# Editing a nanobody against a PadR family transcriptional regulator

The target is a PadR family transcriptional regulator from Flavobacterium.

Target sequence: MKPEEIISWIFLALGISSKNEAVGYERISQIADGINHAIPTHKEIQFSINWLISKNLVSKNDKKYSLSENGKILFSKSEIKSQILLSLWKELEHEIKLLNSDIA

Starting nanobody, numbered sequentially along the chain: QVQLQESGGGLVQAGGSLRLSCAASGSTSPILLMGWYRQAPGKQREFVAISIGGLINLAGSVKGRFTISRDNAKNTVYLQMNSLEPEDTAVYYCNVYDPNGKYWGQGTQVTVSA

In silico complex, binder last:
């Protein structure tokens, strides 16, 4: 998988799982496994979370993670476009690619 | 410990319909992820459908024929199976993810006769 596809996968898992409270890596991994039928590696989760924090899309509090205000806006924008899980994942990947291309 | 109760399987002729149900109990948290897998004799268990936080996904082989829905108040997931074919014959397993783990039901037999 390309980096933006991995980052969007983890962002989707976090956005679904953290709506009511911040969650740790184990919960992110469970939901990501449900999305893609594959357990993400620790490295994949760590890389994605660090990138998302650097873009102010994810907030960390005491080893738990949730969407930042900007992350919630991005997630909700993509949710409005599709209620189908794989379509939402592709929409989020598109948005992450746009954020990444502005600098590179 | 999460406990799963599947129901709704049975024998049906090709072109018929069945509705499977799976009720989850014993969870201390809201269950975000509920789904269905199936296993035909001599084959590996395969994905059928999943509901995650109100979002859904269906296997390509059942798209347009099966639908998944849930009742969050009852922690119950449903699989509506229409236009059934003999190739749909399998044991259907309910699957849920809870913060404490991944849980499977005992399975319900679906048999589609020609």
């Amino acid at each position: 998988m390309k980096p933006e596809e991995i980052i969007s996968w983890i962002f989707l898992a976090l956005g679904i799982s953290s709506k009511n409270e911040a969650v740790g890596y184990e919960r992110i991994s469970q939901i990501a496994d449900g999305i893609n039928h594959a357990i993400p590696t620790h490295k994949e989760i760590q890389f994605s979370i660090n990138w998302l924090i650097s873009k102010n899309l994810v907030s960390k509090n005491d080893k738990k993670y949730s969407l930042s205000e900007n992350g919630k806006i991005l997630f909700s924008k993509s949710e409005i476009k599709s209620q189908i899980l794989l379509s939402l994942w592709k929409e989020l990947e598109h948005e992450i690619k746009l954020l990444n291309s502005d600098i590179a | 410990q999460v406990q799963l109760q599947e129901s709704g399987g049975g024998l049906v002729q090709a072109g018929g319909s069945l509705r499977l149900s799976c009720a989850a109990s014993g969870s201390t948290s809201p269950i975000l992820l509920m789904g269905w897998y199936r296993q035909a004799p001599g084959k590996q268990r395969e994905f059928v459908a999943i509901s995650i936080g109100g979002l859904i996904n269906l296997a390509g082989s059942v798209k347009g024929r099966f639908t998944i829905s849930r009742d969050n108040a009852k922690n119950t997931v449903y699989l509506q199976m229409n236009s059934l074919e003999p190739e749909d014959t399998a044991v259907y397993y309910c699957n849920v993810y809870d913060p404490n783990g991944k849980y499977w039901g005992q399975g319900t037999q679906v048999t589609v006769s020609a």

All structures and outcomes here are computational predictions, and none has been tested by experiment.

## Step 1: G53N/D98E/P99E

Relative to the starting nanobody, G53N/D98E/P99E is predicted to destabilize the complex. Originally, G53 in CDR2 grazes target I16, while in CDR3, D98 makes a backbone hydrogen bond to target Q30 and P99 rests against target R27. The variant cannot be placed reliably on the target, so its contacts are unknown and no single edit can be blamed. The starting design remains the current lead.

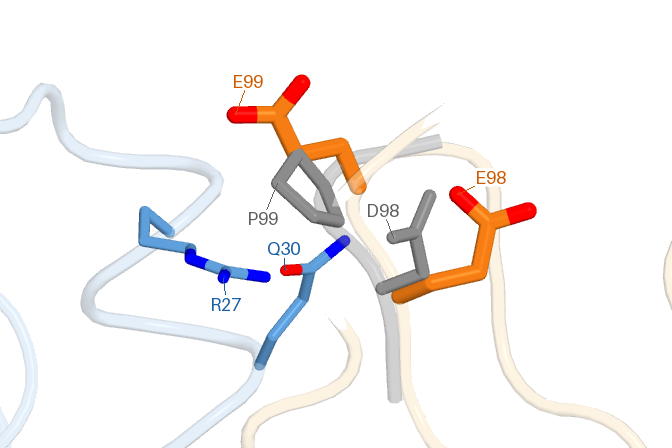
Binder edits P99E and D98E beside target R27 and Q30, with old side chains in gray, new ones in orange and target residues in blue. Here and below, any dashes link polar atoms that lie close in one sampled model; the description keeps to bonds found in a majority of the models.

## Step 2: L32N/L55M/G101V

The combination L32N/L55M/G101V is predicted to be severely damaging. In the current lead, L32 in CDR1 lies against target I16 and S17, L55 in CDR2 nestles among target I16, Q83, L85 and L88, and G101 in CDR3 hardly reaches target Q30. No dependable binding arrangement emerges after the edits. Disturbing both leucines may cost hydrophobic packing, although their effects cannot be separated from that of G101V.

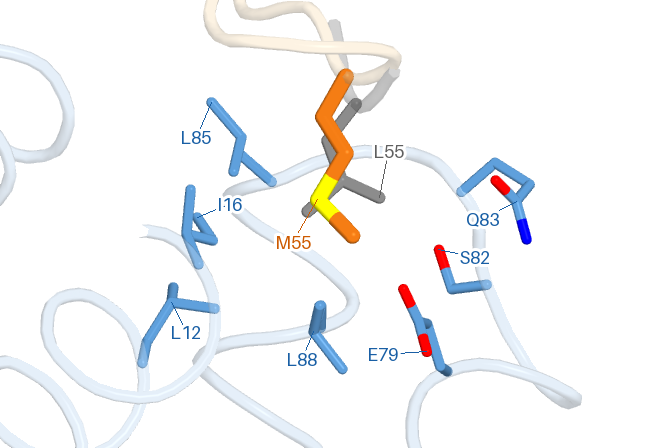
Binder edit L55M among target I16, Q83, L85 and L88.

## Step 3: P30W

In CDR1, P30W is predicted to be tolerated, with essentially no change. The proline only brushes target R27, whereas the tryptophan leans on target E21. A large ring against a charged, probably exposed side chain may offer little useful burial. The edit is not carried forward.

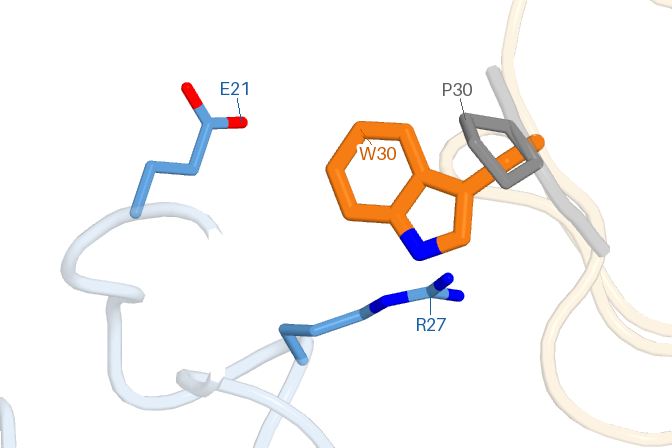
Binder edit P30W with target E21 and R27.

## Step 4: L55I

L55I is predicted to destabilize the complex. Leucine fits among target I16, Q83, L85 and L88, but the isoleucine variant has no trustworthy modelled position. Because these side chains are alike in size and hydrophobicity, shape is the likely cause: isoleucine branches next to the backbone, which may suit this site poorly. The binder keeps L55.

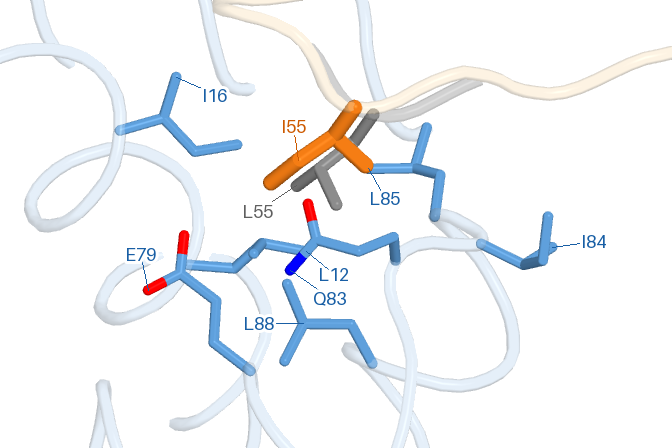
Binder edit L55I surrounded by target I16, Q83, L85 and L88.

## Step 5: Y97V

The CDR3 edit Y97V is predicted to be neutral. Tyrosine lies against target Q30 and hydrogen-bonds to target D33. Valine preserves only the Q30 contact, and binder L33 also loses its packing against target G34. The tyrosine's hydrogen bond therefore seems dispensable here, but with nothing gained, the current lead retains Y97.

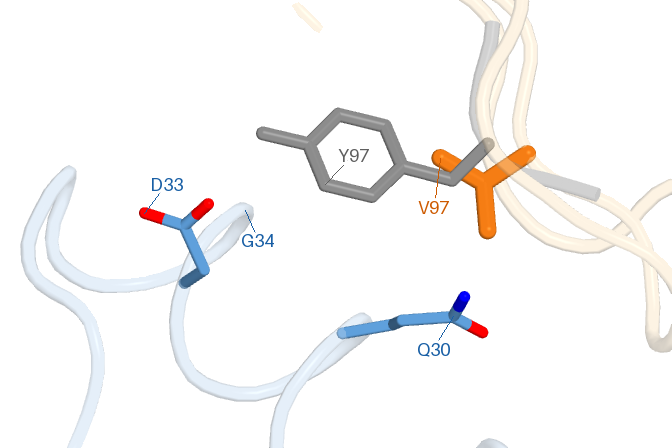
Binder edit Y97V near target Q30, D33 and G34.

## Step 6: I56Y

I56Y, in CDR2, is predicted to stabilize the complex. Isoleucine touches target I84 and forms a backbone-to-backbone hydrogen bond with target L85. Tyrosine preserves these interactions and adds both packing and backbone pairing with target Q83. Its broad ring plausibly settles against the target loop at Q83 and I84, helping the main chains align. This variant becomes the current lead.

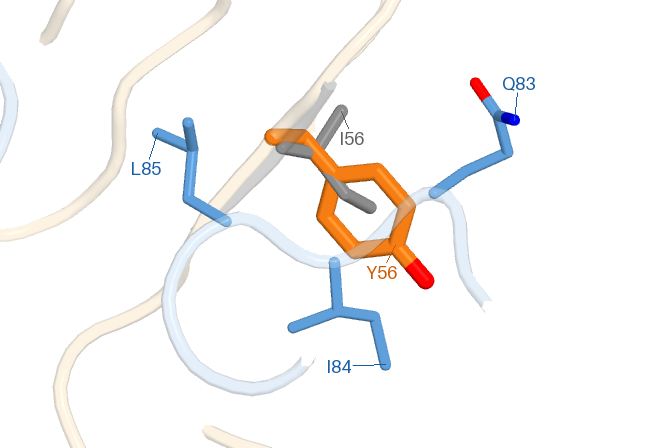
Binder edit I56Y alongside target Q83, I84 and L85.

## Step 7: L32W

Enlarging a CDR1 side chain through L32W is predicted to be damaging. In the current lead, the leucine contacts target I16, S17 and I31. Tryptophan still meets I16 but exchanges the others for target R27. The indole may be too bulky for the leucine's place, giving up a well-matched nonpolar contact with I31. Binder L32 stays.

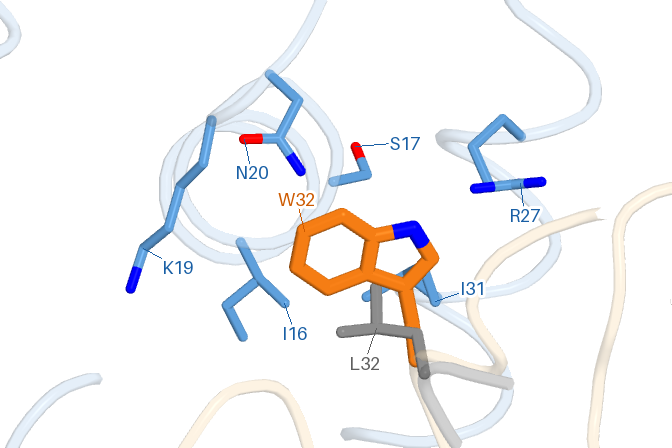
Binder edit L32W with target I16, S17, R27 and I31.

## Step 8: L55K

L55K is predicted to be advantageous. Lysine maintains the leucine's contacts with target I16, Q83, L85 and L88, extends to target F75 and E79, and forms a salt bridge with E79. Its unbranched carbon chain apparently substitutes for leucine while delivering a positive charge to the acid. That seems to outweigh the proximity of the similarly charged target K19, and K55 joins Y56 in the current lead.

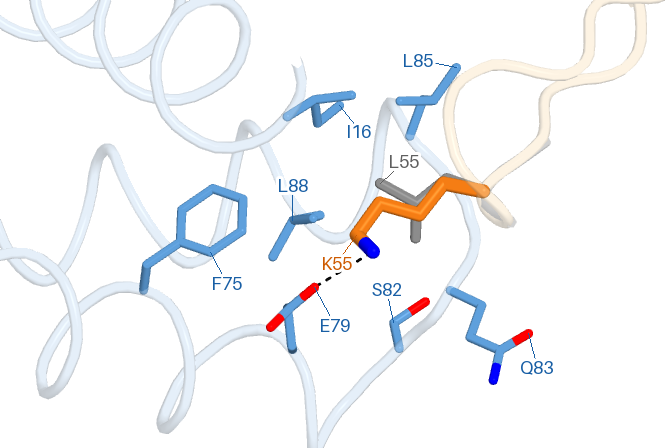
Binder edit L55K among target I16, F75, E79, Q83, L85 and L88.

## Step 9: K102R

In CDR3, K102R is predicted to stabilize the complex. Both lysine and arginine form a salt bridge with target D33, and the only other change is that binder I50 stops packing against target G34. The contacts alone do not explain the gain, though arginine's flat guanidinium group may meet the carboxylate with better geometry. R102 is carried forward.

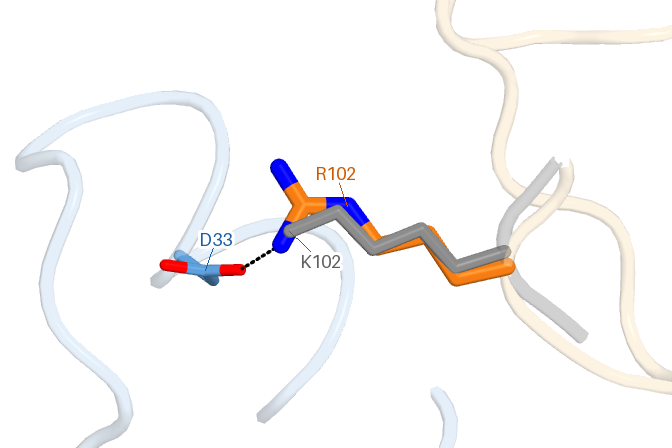
Binder edit K102R opposite target D33.

## Step 10: G53D/N57D/P99G

Together, G53D/N57D/P99G are predicted to be advantageous. Where glycine scarcely met target I16, D53 packs against I16 and K19 of the target and forms a salt bridge with K19, despite lying near the acidic target E79. Also in CDR2, D57 keeps the asparagine's contact with target L85 but not L86. G99 replaces proline's packing against target R27 with a backbone hydrogen bond.

Elsewhere, binder Y97 gains contact with target R27 and I31, and binder R102 hydrogen-bonds to target Q30. Binder L32 leaves target I16 and S17, and binder K55 also leaves I16. Charge pairing and a more closely seated CDR3 could both contribute, but no edit can be credited alone. All three enter the current lead.

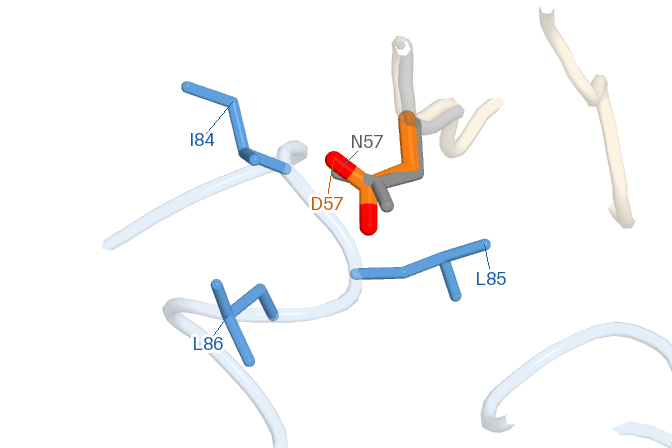
Binder edit N57D beside target I84, L85 and L86.

## Step 11: L32E/K55V/Y56I

L32E/K55V/Y56I is predicted to destabilize the complex greatly. Beforehand, L32 touches target I31, K55 bridges to target E79, and Y56 pairs with the backbone of target Q83 and L85. The variant yields no credible docked structure. It puts charge at a nonpolar contact, replaces the lysine with a short branched residue and undoes step 6, any of which could contribute. The current lead is unchanged.

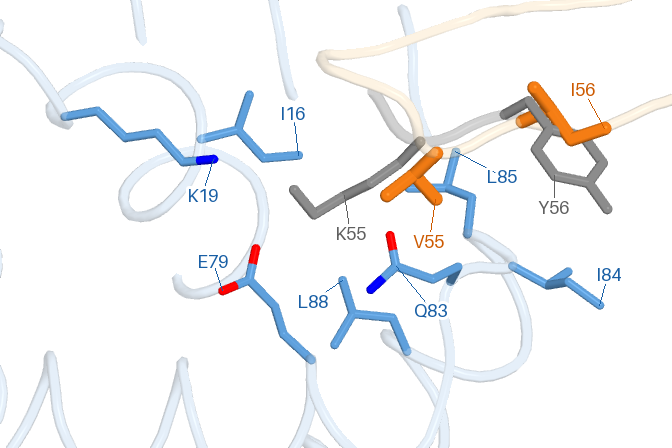
Binder edits K55V and Y56I with target E79, Q83, I84, L85 and L88.

## Step 12: Y56G

Removing a side chain with Y56G is predicted to be damaging. Glycine retains the backbone hydrogen bond to target L85, but loses the one to target Q83 along with the packing against Q83 and I84. As in step 6, the ring appears to support the fuller main-chain pairing, and glycine's flexibility may loosen the segment further. Y56 is retained.

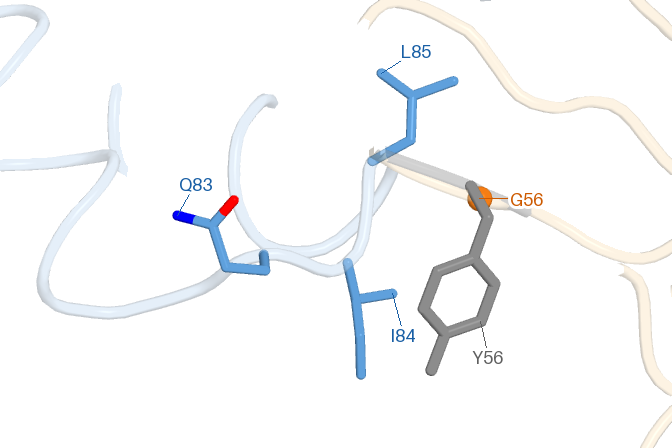
Binder edit Y56G next to target Q83, I84 and L85.

## Step 13: I50Y

The CDR2 edit I50Y is predicted to be highly damaging. Isoleucine only skims target G34 and L85, whereas tyrosine presses against target I35, H37 and L85 and hydrogen-bonds to the I35 backbone. New hydrogen bonds also link binder Y37 to target H37 and binder D57 to the backbone of target L86.

However, binder L33, I52 and Y97 lose their packing against target I31, G34 and R27, respectively. The larger residue may wedge the nanobody away from this helix, at a cost the added contacts cannot repay. I50 stays.

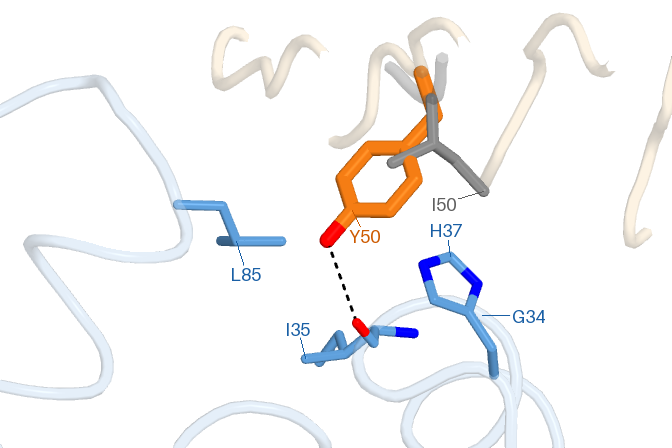
Binder edit I50Y with target G34, I35, H37 and L85.

## Step 14: G54L

G54L, in CDR2, is predicted to destabilize the complex. Like glycine, leucine makes only marginal contact with target Q83. Binder K55 regains target I16, but binder D53 loses its packing against target I16 and K19 while moving away from target E79. Glycine may permit a turn that positions the neighbouring aspartate, and it remains in the current lead.

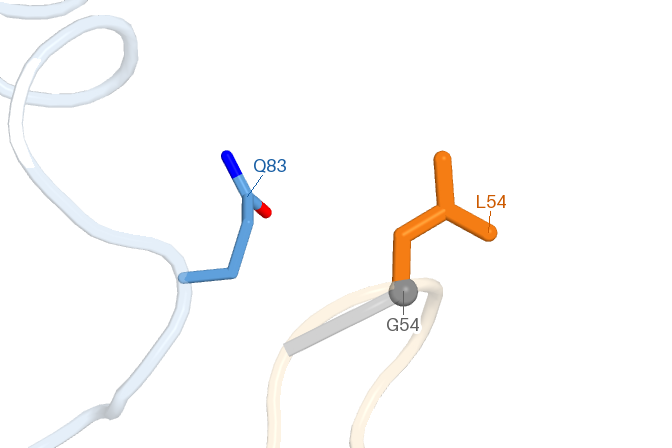
Binder edit G54L near target Q83.

## Step 15: G99Q

G99Q is predicted to destabilize the complex substantially. Glutamine hydrogen-bonds to target E21, but glycine's backbone bond to target R27 disappears. Although binder I50 gains packing with target L85 and binder Y97 a hydrogen bond to target D33, the same helix contacts are lost as in step 13. This shared pattern suggests that close seating against target R27, I31 and G34 matters more than added polar contacts. G99 is kept.

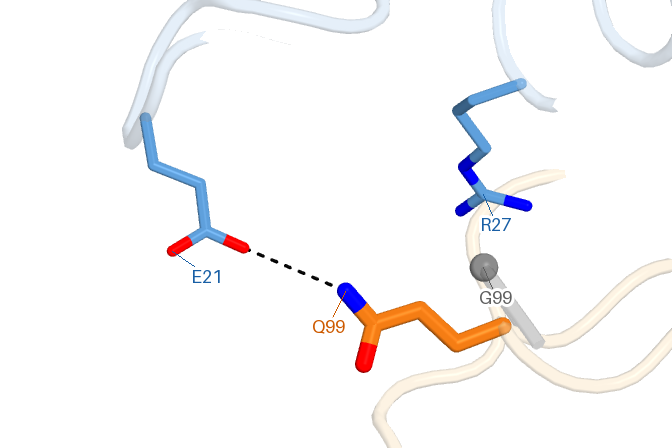
Binder edit G99Q with target E21 and R27.

## Step 16: K55L/Y56I/G99P

Restoring three starting residues through K55L/Y56I/G99P is predicted to be damaging. L55 recovers target I16 but cannot form the salt bridge with target E79. I56 keeps only the backbone bond to target L85, and P99 rests against target R27 without hydrogen bonding.

Binder I52 trades target L85 for I35, binder Y97 re-engages target D33, and binder D53 loses packing against target I16 and K19. The result agrees with steps 6 and 8 but does not isolate the proline's effect. None of these reversions is adopted.

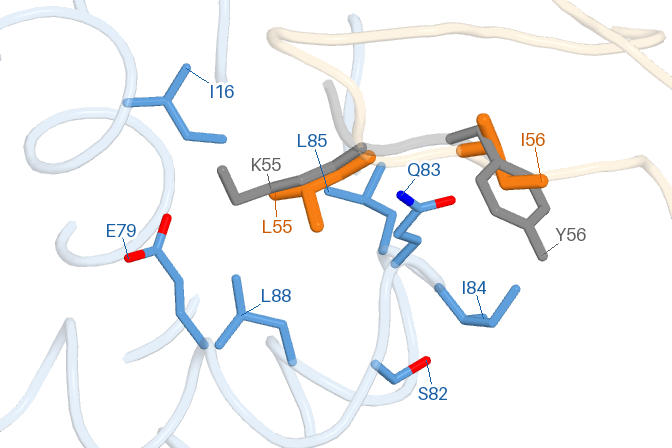
Binder edits K55L and Y56I among target I16, E79, Q83, I84, L85 and L88.

## Step 17: Y56V/Y97L/G99W

The set Y56V/Y97L/G99W is predicted to be severely damaging. In the current lead, Y56 runs along target Q83 to L85, Y97 covers target R27, Q30 and I31, and G99 bonds to target R27. The variant's placement is too uncertain to assign new contacts. Shrinking both tyrosines while adding bulk at position 99 may disrupt CDR2 and CDR3 together, and the edits are discarded.

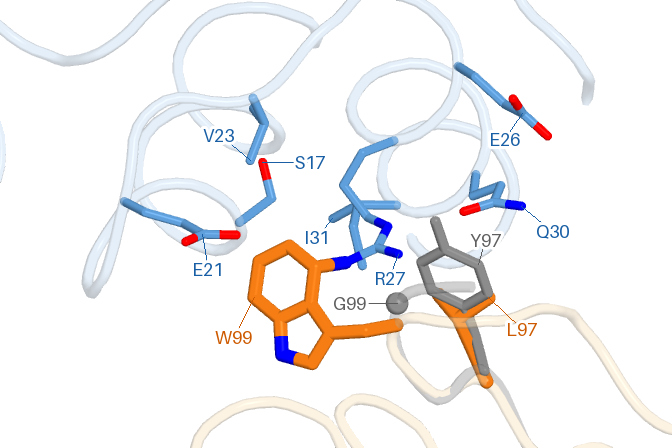
Binder edits Y97L and G99W near target E21, E26, R27, Q30 and I31.

## Step 18: D53W

D53W is predicted to destabilize the complex. Tryptophan still lies against target K19, but forfeits the salt bridge and the contact with target I16, which binder K55 picks up. Removing the negative charge near target E79 does not compensate. The K19 charge pair therefore seems useful, although tryptophan's bulk could also contribute to the loss. D53 remains.

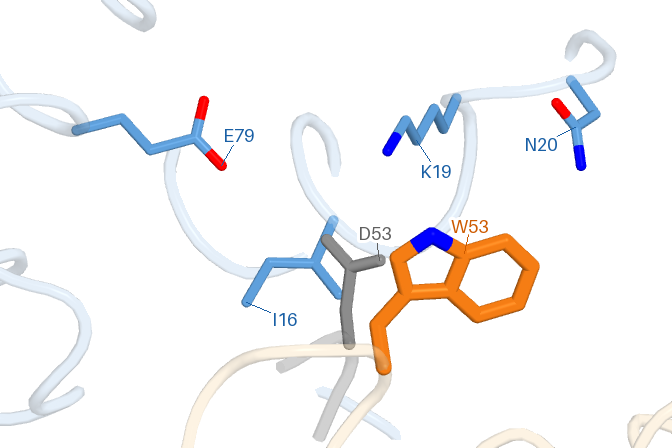
Binder edit D53W with target I16, K19, N20 and E79.

## The final design: G53D/L55K/I56Y/N57D/P99G/K102R

The best design is the one reached at step 10, combining the edits of steps 6, 8, 9 and 10. Its interface is modelled with confidence, and it is predicted to form a far more stable complex than the starting nanobody.

Final sequence: QVQLQESGGGLVQAGGSLRLSCAASGSTSPILLMGWYRQAPGKQREFVAISIDGKYDLAGSVKGRFTISRDNAKNTVYLQMNSLEPEDTAVYYCNVYDGNGRYWGQGTQVTVSA

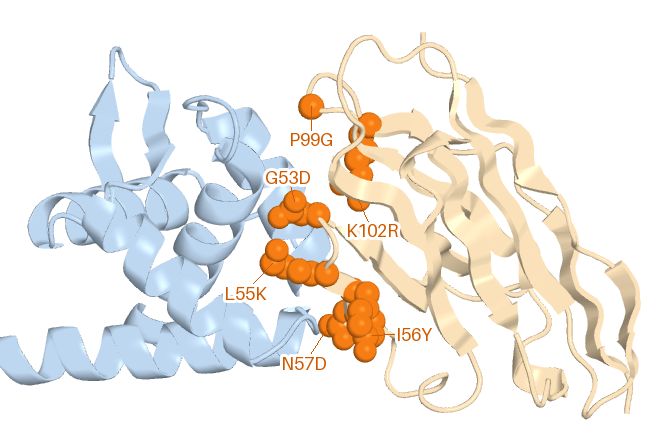
The whole final complex, with the target in pale blue, the binder in pale orange and side chains that differ from the start as orange spheres.

## What this target wants from a binder

In CDR2, the predictions favor packing combined with complementary charge. Binder position 55 suits a long, unbranched, positive side chain that passes target L85 and L88 to reach E79. Position 56 suits tyrosine, which covers target Q83 and I84 while its backbone pairs with the target's. Aspartate at 53 complements target K19, although it arrives with other edits, and the separate value of binder D57 is unknown.

Along the target helix spanning R27 to G34, the predictions favor close seating of binder L32, L33, I52 and Y97, with framework F47 against the nearby target H37. Glycine at binder position 99 allows a backbone bond to target R27, and arginine at 102 is preferred to lysine opposite target D33. Valine is tolerated at 97 in the starting design, but is untested once the tyrosine has gained its wider contacts.

The predictions disfavor the larger replacements tried at binder positions 32, 50, 53, 54 and 99, branching next to the backbone at 55, and loss of the ring at 56. New contacts appear to be a poor exchange when they loosen the packing against the target helix.